# Tuning a nanobody against a Gemmatimonadota lipocalin-like protein

The starting design is a nanobody modelled with CDR2 against the hydrophobic strands of its target, a lipocalin-like domain-containing protein from unclassified Gemmatimonadota. CDR1 and CDR3 reach nearby loops.

Target: MKRIQRLLAVSAVAAVACSDSFQPSVSNVSGIYQAQSFTTTDNAGTHDWIVAGASLELLLTPQGTSSGQLVVPDTTASGGFLIALLIGSWTLTGDIIKFDQAVDTFVRDLAWIATKDRLTADQTLGTGTRIKVVLTRQPL

Starting nanobody: EVQLVESGGGLVQTGDSLRLSCAASGSISSIDSVAWFRQAPGKQRELVARVSDIFPIQYADFAKVRFTISRDTAKQTVYLQMSSLRPEDTAVYYCAVITPRGTYWGQGTQVTVSS

In silico complex, binder last:
């Protein structure tokens, strides 16, 4: 009992237990998400977009529609903010969420990993810029 | 510092398509954007399209349907695909990199659309 459980089941169960702790579904992934972190990293270093005043909010409905808003500071000397409405649809395949939105942003281009109360993207864009975003599901 | 070289301009007829290219040298940061502007004779330089790593592509109203901006960052190249060209699209087209410290401009490429 103890020996068999330690030898094979512990290794396989450990990997499976990590993957089985949260099973994404349309119902448990739906909700309102806000960016907890949003950074880009390139050869000049890491830029924290939340500290710079950016925000990202997404609503995912159980019907497969999405809405929300991306707000970023304008990099011109005059400043201000640029705002995009993130209207479209979302799909779930395994633990991966993809958006199909009319507006072409990184939100549409990235693959988002669904874990409990989180959507995470961590990818290097074609520009060589690494973009990391953590969205946290908001309470109702 | 960024240096920009446009190419692909020329004389075309109404209804034709044309692709402009902009080769960039130097560093372009994730907080920078790349844009196409145009300037017709006697008019002010105006934005055509703007792209960055993190914000949606911006198009001028006249460009939204007929023009497409894109990037090939492996080659540090930005494109402007223009279709259904009209005589009012006749202008010098400029590539630009917009930074917090100012804007870097190319020398421009002439596009002339005959009726």
């Amino acid at each position: 009992m103890k020996r068999i459980q330690r030898l094979l089941a512990v290794s396989a169960v450990a990997a499976v237990a990590c993957s089985d702790s949260f099973q994404p579904s349309v119902s448990n992934v739906s909700g309102i998400y806000q960016a907890q972190s949003f950074t880009t990293t390139d050869n000049a270093g890491t830029h924290d977009w939340i500290v710079a005043g950016a925000s990202l909010e997404l609503l995912l409905t159980p019907q497969g529609t999405s809405s929300g808003q991306l707000v970023v500071p304008d990099t011109t000397a005059s400043g201000g903010f640029l705002i995009a409405l993130l209207i479209g649809s979302w799909t779930l395949t395994g633990d991966i969420i993809k958006f199909d939105q009319a507006v072409d942003t990184f939100v549409r281009d990235l693959a988002w990993i669904a874990t409990k109360d989180r959507l995470t993207a961590d990818q290097t864009l074609g520009t060589g810029t690494r973009i990391k975003v953590v969205l946290t599901r908001q309470p109702l | 510092e960024v240096q920009l070289v446009e190419s692909g301009g020329g004389l075309v007829q109404t209804g034709d398509s044309l692709r402009l290219s902009c080769a960039a040298s130097g560093s372009i940061s994730s907080i920078d954007s790349v844009a196409w502007f145009r300037q017709a004779p006697g008019k002010q330089r105006e934005l055509v399209a703007r792209v960055s790593d993190i914000f949606p592509i911006q198009y001028a109203d006249f460009a939204k349907v007929r023009f497409t901006i894109s990037r090939d960052t492996a080659k540090q190249t930005v494109y402007l695909q223009m279709s259904s060209l009209r005589p009012e699209d006749t202008a010098v087209y400029y590539c630009a990199v917009i930074t917090p410290r100012g804007t870097y401009w190319g020398q421009g490429t002439q596009v002339t659309v005959s009726s």

Nothing here is measured in a lab: structures and outcomes are all computed predictions. Numbering is sequential along each chain, not an antibody scheme. Mutated residues are always the nanobody's, and those they touch are the target's. Each step is compared with the reference, the best design so far.

## The CDR2 tip and its flanking loops

Step 1 puts glycine in place of Ser30, leucine in place of Pro56 and lysine in place of Gln58. Ser30 hydrogen-bonds to Thr40 and Asp42, Pro56 rests on Ala84, Val103 and Thr105, and Gln58 grazes Leu82. The predicted loss is large. With no reliable pose to inspect, the cause stays open.

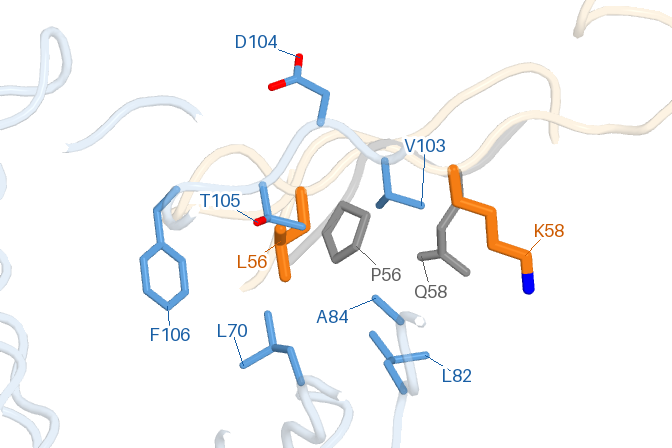
Leu56 and Lys58 overlaid on the reference pose near Leu82, Ala84 and Thr105, with old side chains gray, new ones orange and target residues blue. In every panel, a dashed line is a polar contact in that particular model; a bond that most other predictions lack is treated as absent in the text.

Step 2 tries phenylalanine in place of Ile54, which sits among Phe38, Trp49, Val72 and Phe106, and alanine in place of Ile57, which brushes Asp104. This gives a large predicted loss. The binder's placement is uncertain, so contacts cannot explain it.

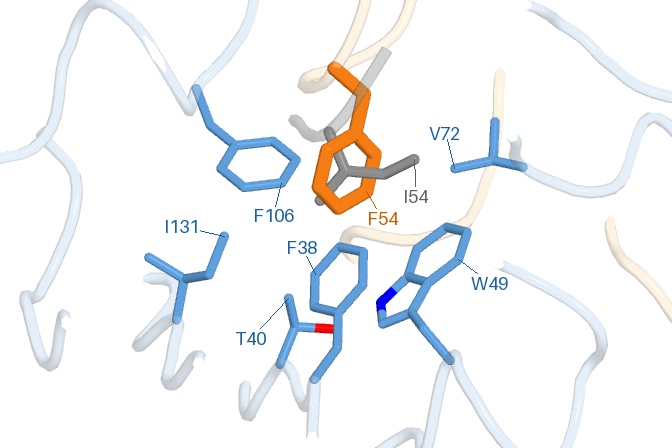
Phenylalanine in place of Ile54, among the target's Phe38, Trp49 and Phe106.

Step 3 also has phenylalanine in place of Ile54, now with tyrosine in place of Asp32, which has no steady contact, and arginine in place of Pro100, which touches Thr75. The result is a predicted gain, and all three carry forward.

The pose shifts. Phe54 keeps the old partners, adds Thr40 and Ile131, and makes a backbone hydrogen bond with Phe106. Tyr32 takes over Trp49 from the binder's Ile31, while Arg100 lies against His47 and bonds to the Ala44 backbone. Aromatic rings plausibly suit this aromatic patch, but step 2 shows that Phe54's success depends on its company.

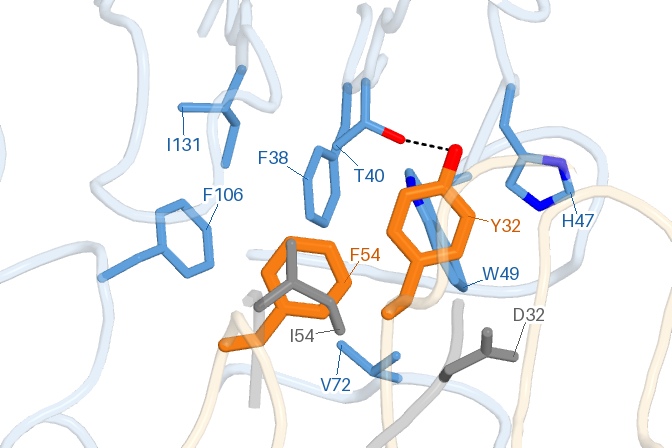
Phe54 and Tyr32 with the target's Phe38, His47, Trp49 and Phe106.

Step 4 puts aspartate in place of Tyr32, isoleucine in place of Phe54 and threonine in place of Arg100, changing the residues on Trp49, in the hydrophobic pocket and at Ala44. A predicted loss follows. The pose moves again, Asp32 finds no steady partner, and Thr100 only skims Thr75. Ile54 reaches the same pocket residues without the backbone bond, so pocket contact alone seems insufficient.

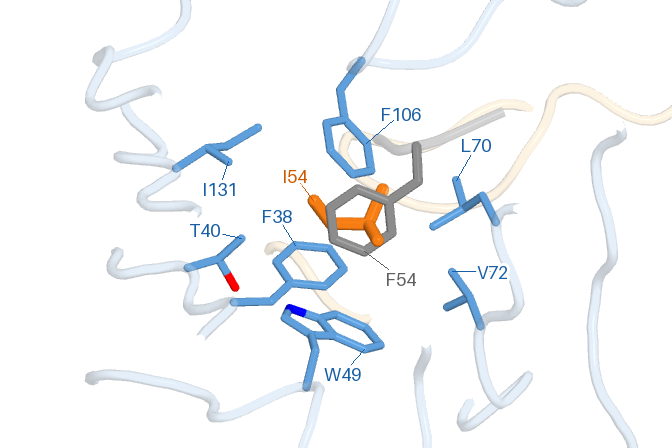
Isoleucine in place of Phe54, near the target's Phe38, Trp49 and Phe106.

Step 5 uses tyrosine in place of the pocket's Phe54, leucine in place of Ile98, which touches Asp74, and valine in place of Arg100, the partner of Ala44 and His47. It brings a large predicted loss, with no dependable pose. Burying a hydroxyl could be costly, though so could losing the arginine.

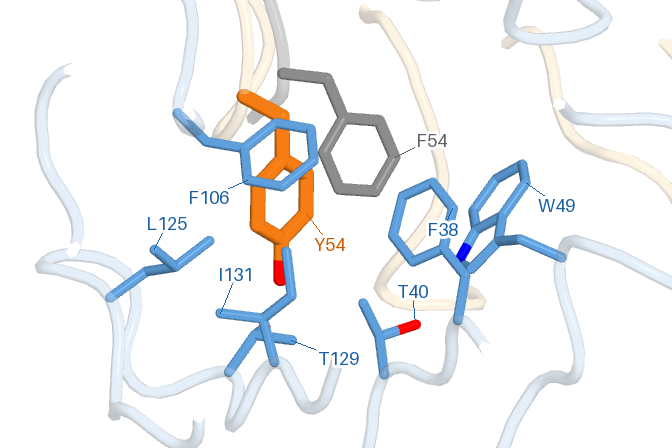
Tyr54 overlaid on the reference pose near Phe38, Phe106 and Ile131.

## CDR2 along the target's strands

Step 6 has isoleucine in place of Phe55, which covers Leu70, Val72, Leu82, Ile83 and Ala84, and glycine in place of Pro56, now against Val103 and Asp104. The prediction is essentially unchanged, and the reference stays. Ile55 keeps Leu70, Leu82 and Ala84, while Gly56 hardly reaches Asp104. Either a smaller hydrophobe suffices or the two mutations offset each other.

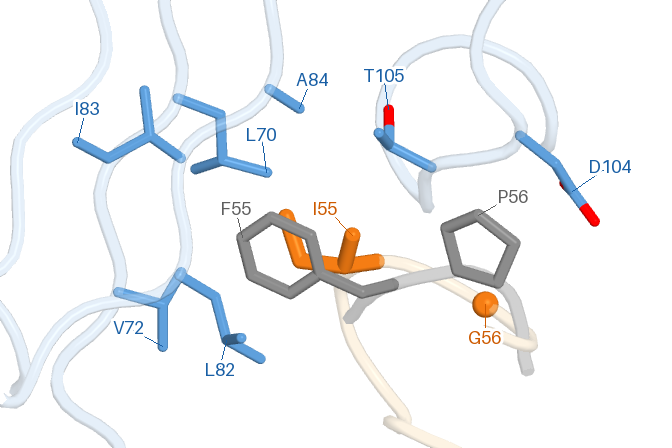
Ile55 and Gly56 beside the target's Leu70, Leu82, Ala84 and Asp104.

Step 7 puts histidine in place of Arg50, and tyrosine in place of both Ile98 (on Asp74) and Arg100 (on Ala44 and His47). Arg50 forms a salt bridge with Asp74, hydrogen-bonds to Thr76 and touches Leu82. The predicted loss is large, and no trustworthy pose emerges. Histidine, shorter and mostly neutral, probably cannot hold that salt bridge, but it is only one suspect.

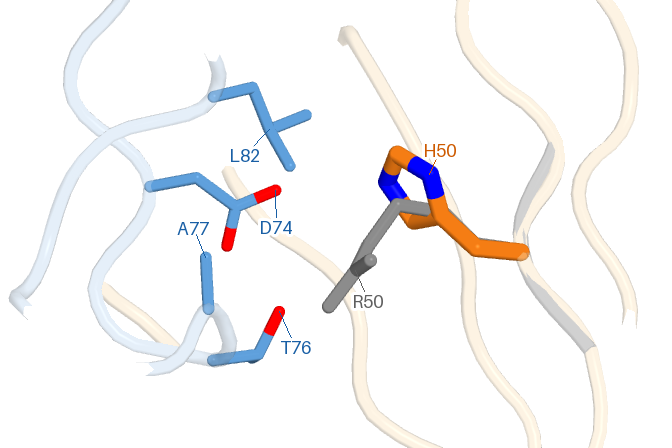
His50 overlaid on the reference pose near Asp74, Thr76 and Leu82.

Step 8 places aspartate in place of Phe54, leucine in place of Phe55 and alanine in place of Pro56. The originals contact the pocket, the patch around Leu82, and Val103 and Asp104, respectively. A large predicted loss results, without a settled pose. A charge in the greasy pocket is the likeliest problem.

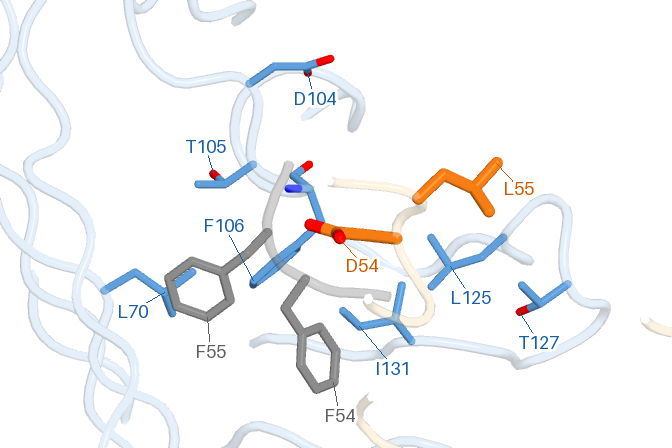
Asp54 and Leu55 overlaid on the reference pose near Leu70, Phe106 and Ile131.

Step 9 tries glycine in place of Pro56, which lies on Val103 and Asp104, with alanine in place of Ile57, which has no steady contact. This is a predicted gain, and both mutations join the reference.

Gly56 makes a backbone-to-backbone hydrogen bond with Asp104, and the binder's Phe55 gains Thr105. Glycine has the amide hydrogen that proline lacks, and its flexibility may let the loop settle closer. That bond is absent in step 6, however, so Phe55 or Ala57 may also matter, although Ala57 makes no lasting contact.

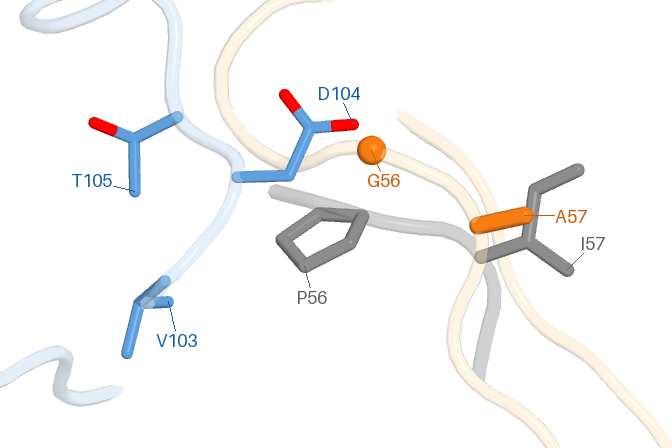
Gly56 and Ala57 beside the target's Val103, Asp104 and Thr105.

Step 10 has glycine in place of Phe55, which spans the hydrophobic strands, and aspartate in place of Gly56, the partner of Asp104. The predicted loss is large. No convincing pose remains, but stripping away a ring and putting an acid beside Asp104 could both hurt.

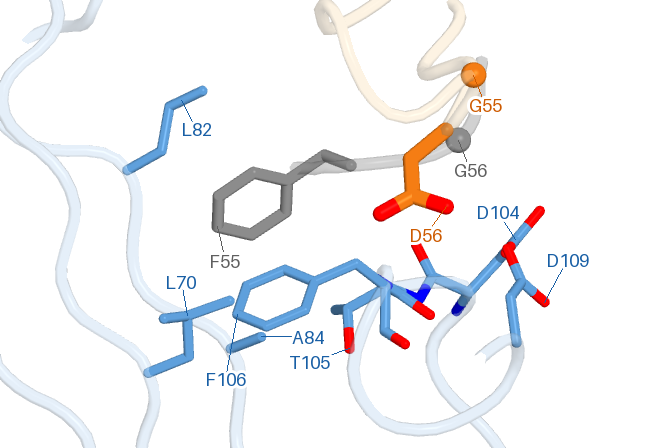
Gly55 and Asp56 overlaid on the reference pose near Leu82, Asp104 and Asp109.

Step 11 puts aspartate in place of Tyr32, proline in place of Gly56 and asparagine in place of Gln58. Tyr32 lies on His47 and Trp49, Gly56 bonds to Asp104, and Gln58 grazes Leu82. The outcome is a large predicted loss, with the placement unresolved. Removing an aromatic contact and a backbone donor together may be too much.

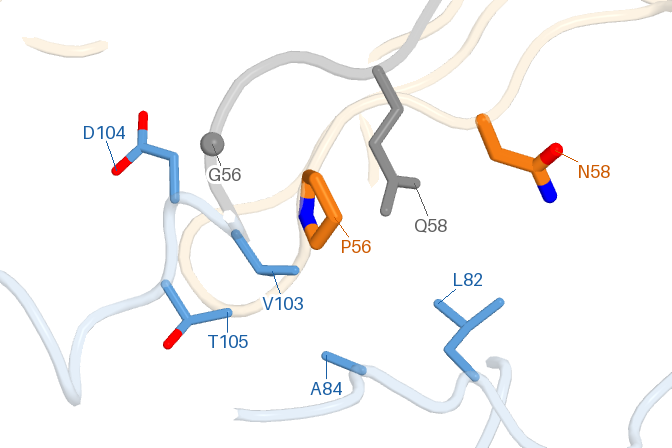
Pro56 and Asn58 near the target's Leu82 and Asp104.

## CDR1 and the rim of the pocket

Step 12 uses aspartate in place of Ser30, which hydrogen-bonds to Asp42, and leucine in place of Asp53, which bonds to Thr127 and touches Leu125. The pair gives a large predicted loss. Asp30 sits close to Asp42, where like charges should repel. Leu53 only skims Leu125, Thr127 and Thr129, and its side chain cannot hydrogen-bond.

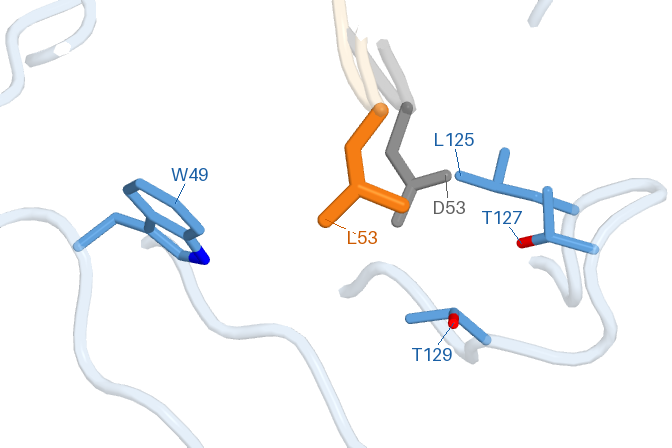
Leucine in place of Asp53, near the target's Leu125, Thr127 and Thr129.

Step 13 tries asparagine in place of Ser30 and valine in place of Asp53, again the partners of Asp42 and Thr127. Here too the predicted loss is large. Both newcomers make only glancing contacts, and the hydrogen bonds disappear. Since asparagine is neutral, repulsion cannot explain both steps; the lost bonds are a likelier common cause.

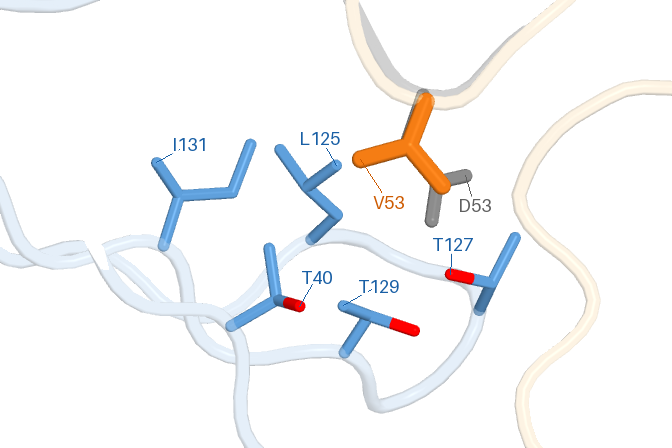
Valine in place of Asp53, near the target's Leu125, Thr127 and Ile131.

Step 14 has aspartate in place of Tyr32 (on His47 and Trp49) and proline in place of Gly56 (bonded to Asp104), leaving Gln58 alone. It produces a large predicted loss and no reliable pose. The setback in step 11 therefore does not require Asn58, though these two mutations remain unseparated.

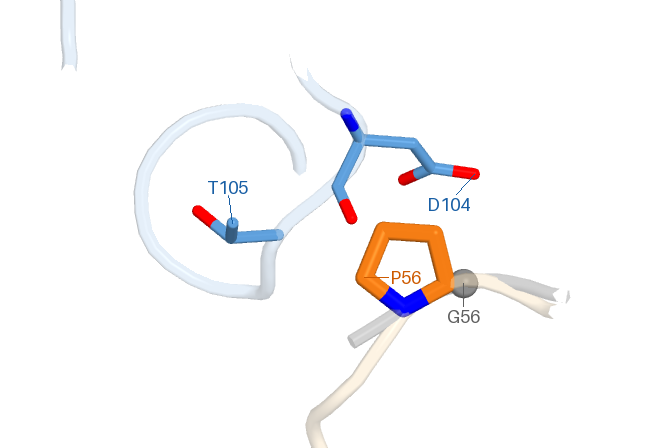
Pro56 overlaid on the reference pose beside Asp104 and Thr105.

Step 15 puts threonine in place of both Tyr32, on His47 and Trp49, and Ile98, on Asp74 and Thr76. This comes out as a predicted loss. Thr32 keeps Trp49 but loses His47, while Thr98 gains a hydrogen bond to Asp74 and loses Thr76. The new bond apparently does not repay the reduced packing.

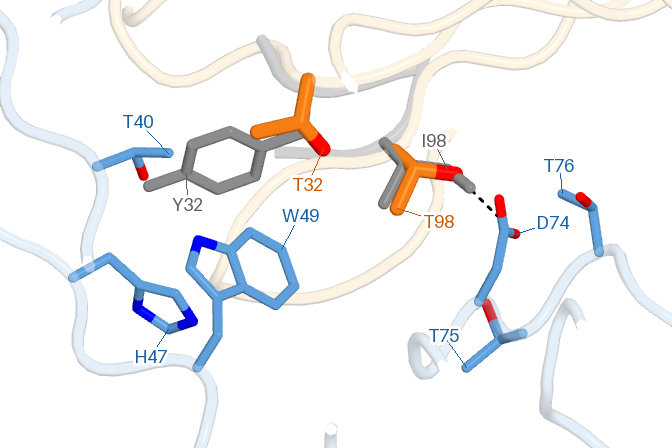
Thr32 and Thr98 with the target's His47, Trp49, Asp74 and Thr76.

## What this target wants

The best design comes from step 9 and carries Tyr32, Phe54, Gly56, Ala57 and Arg100. It is a large predicted gain over the start, with a moderately confident interface.

Final nanobody: EVQLVESGGGLVQTGDSLRLSCAASGSISSIYSVAWFRQAPGKQRELVARVSDFFGAQYADFAKVRFTISRDTAKQTVYLQMSSLRPEDTAVYYCAVITRRGTYWGQGTQVTVSS

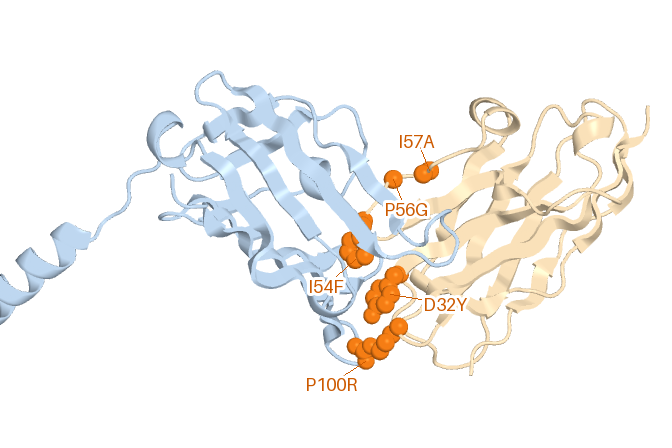
The final complex, with the target pale blue, the nanobody pale orange and side chains that differ from the start as orange spheres.

Every step changes several residues, so these preferences are inferred. The predictions favor a hydrophobic CDR2 center: phenylalanine at 54 in the pocket around the target's Phe38, Trp49 and Phe106, together with tyrosine at 32 on His47 and Trp49, and a large hydrophobe at 55 over Leu70, Leu82 and Ala84. Glycine at 56, accompanied by alanine at 57, offers its backbone to the target's Asp104.

Around that center they favor polar partners: the binder's Ser30 for Asp42, Arg50 for Asp74 and Thr76, Asp53 for Thr127, and Arg100 for the Ala44 backbone, with Ile98 packing on Asp74 and Thr76. They disfavor designs with polar groups at 54, acids at 30, 32 or 56, a hydrophobe at 53, no side chain at 55, or proline restored at 56.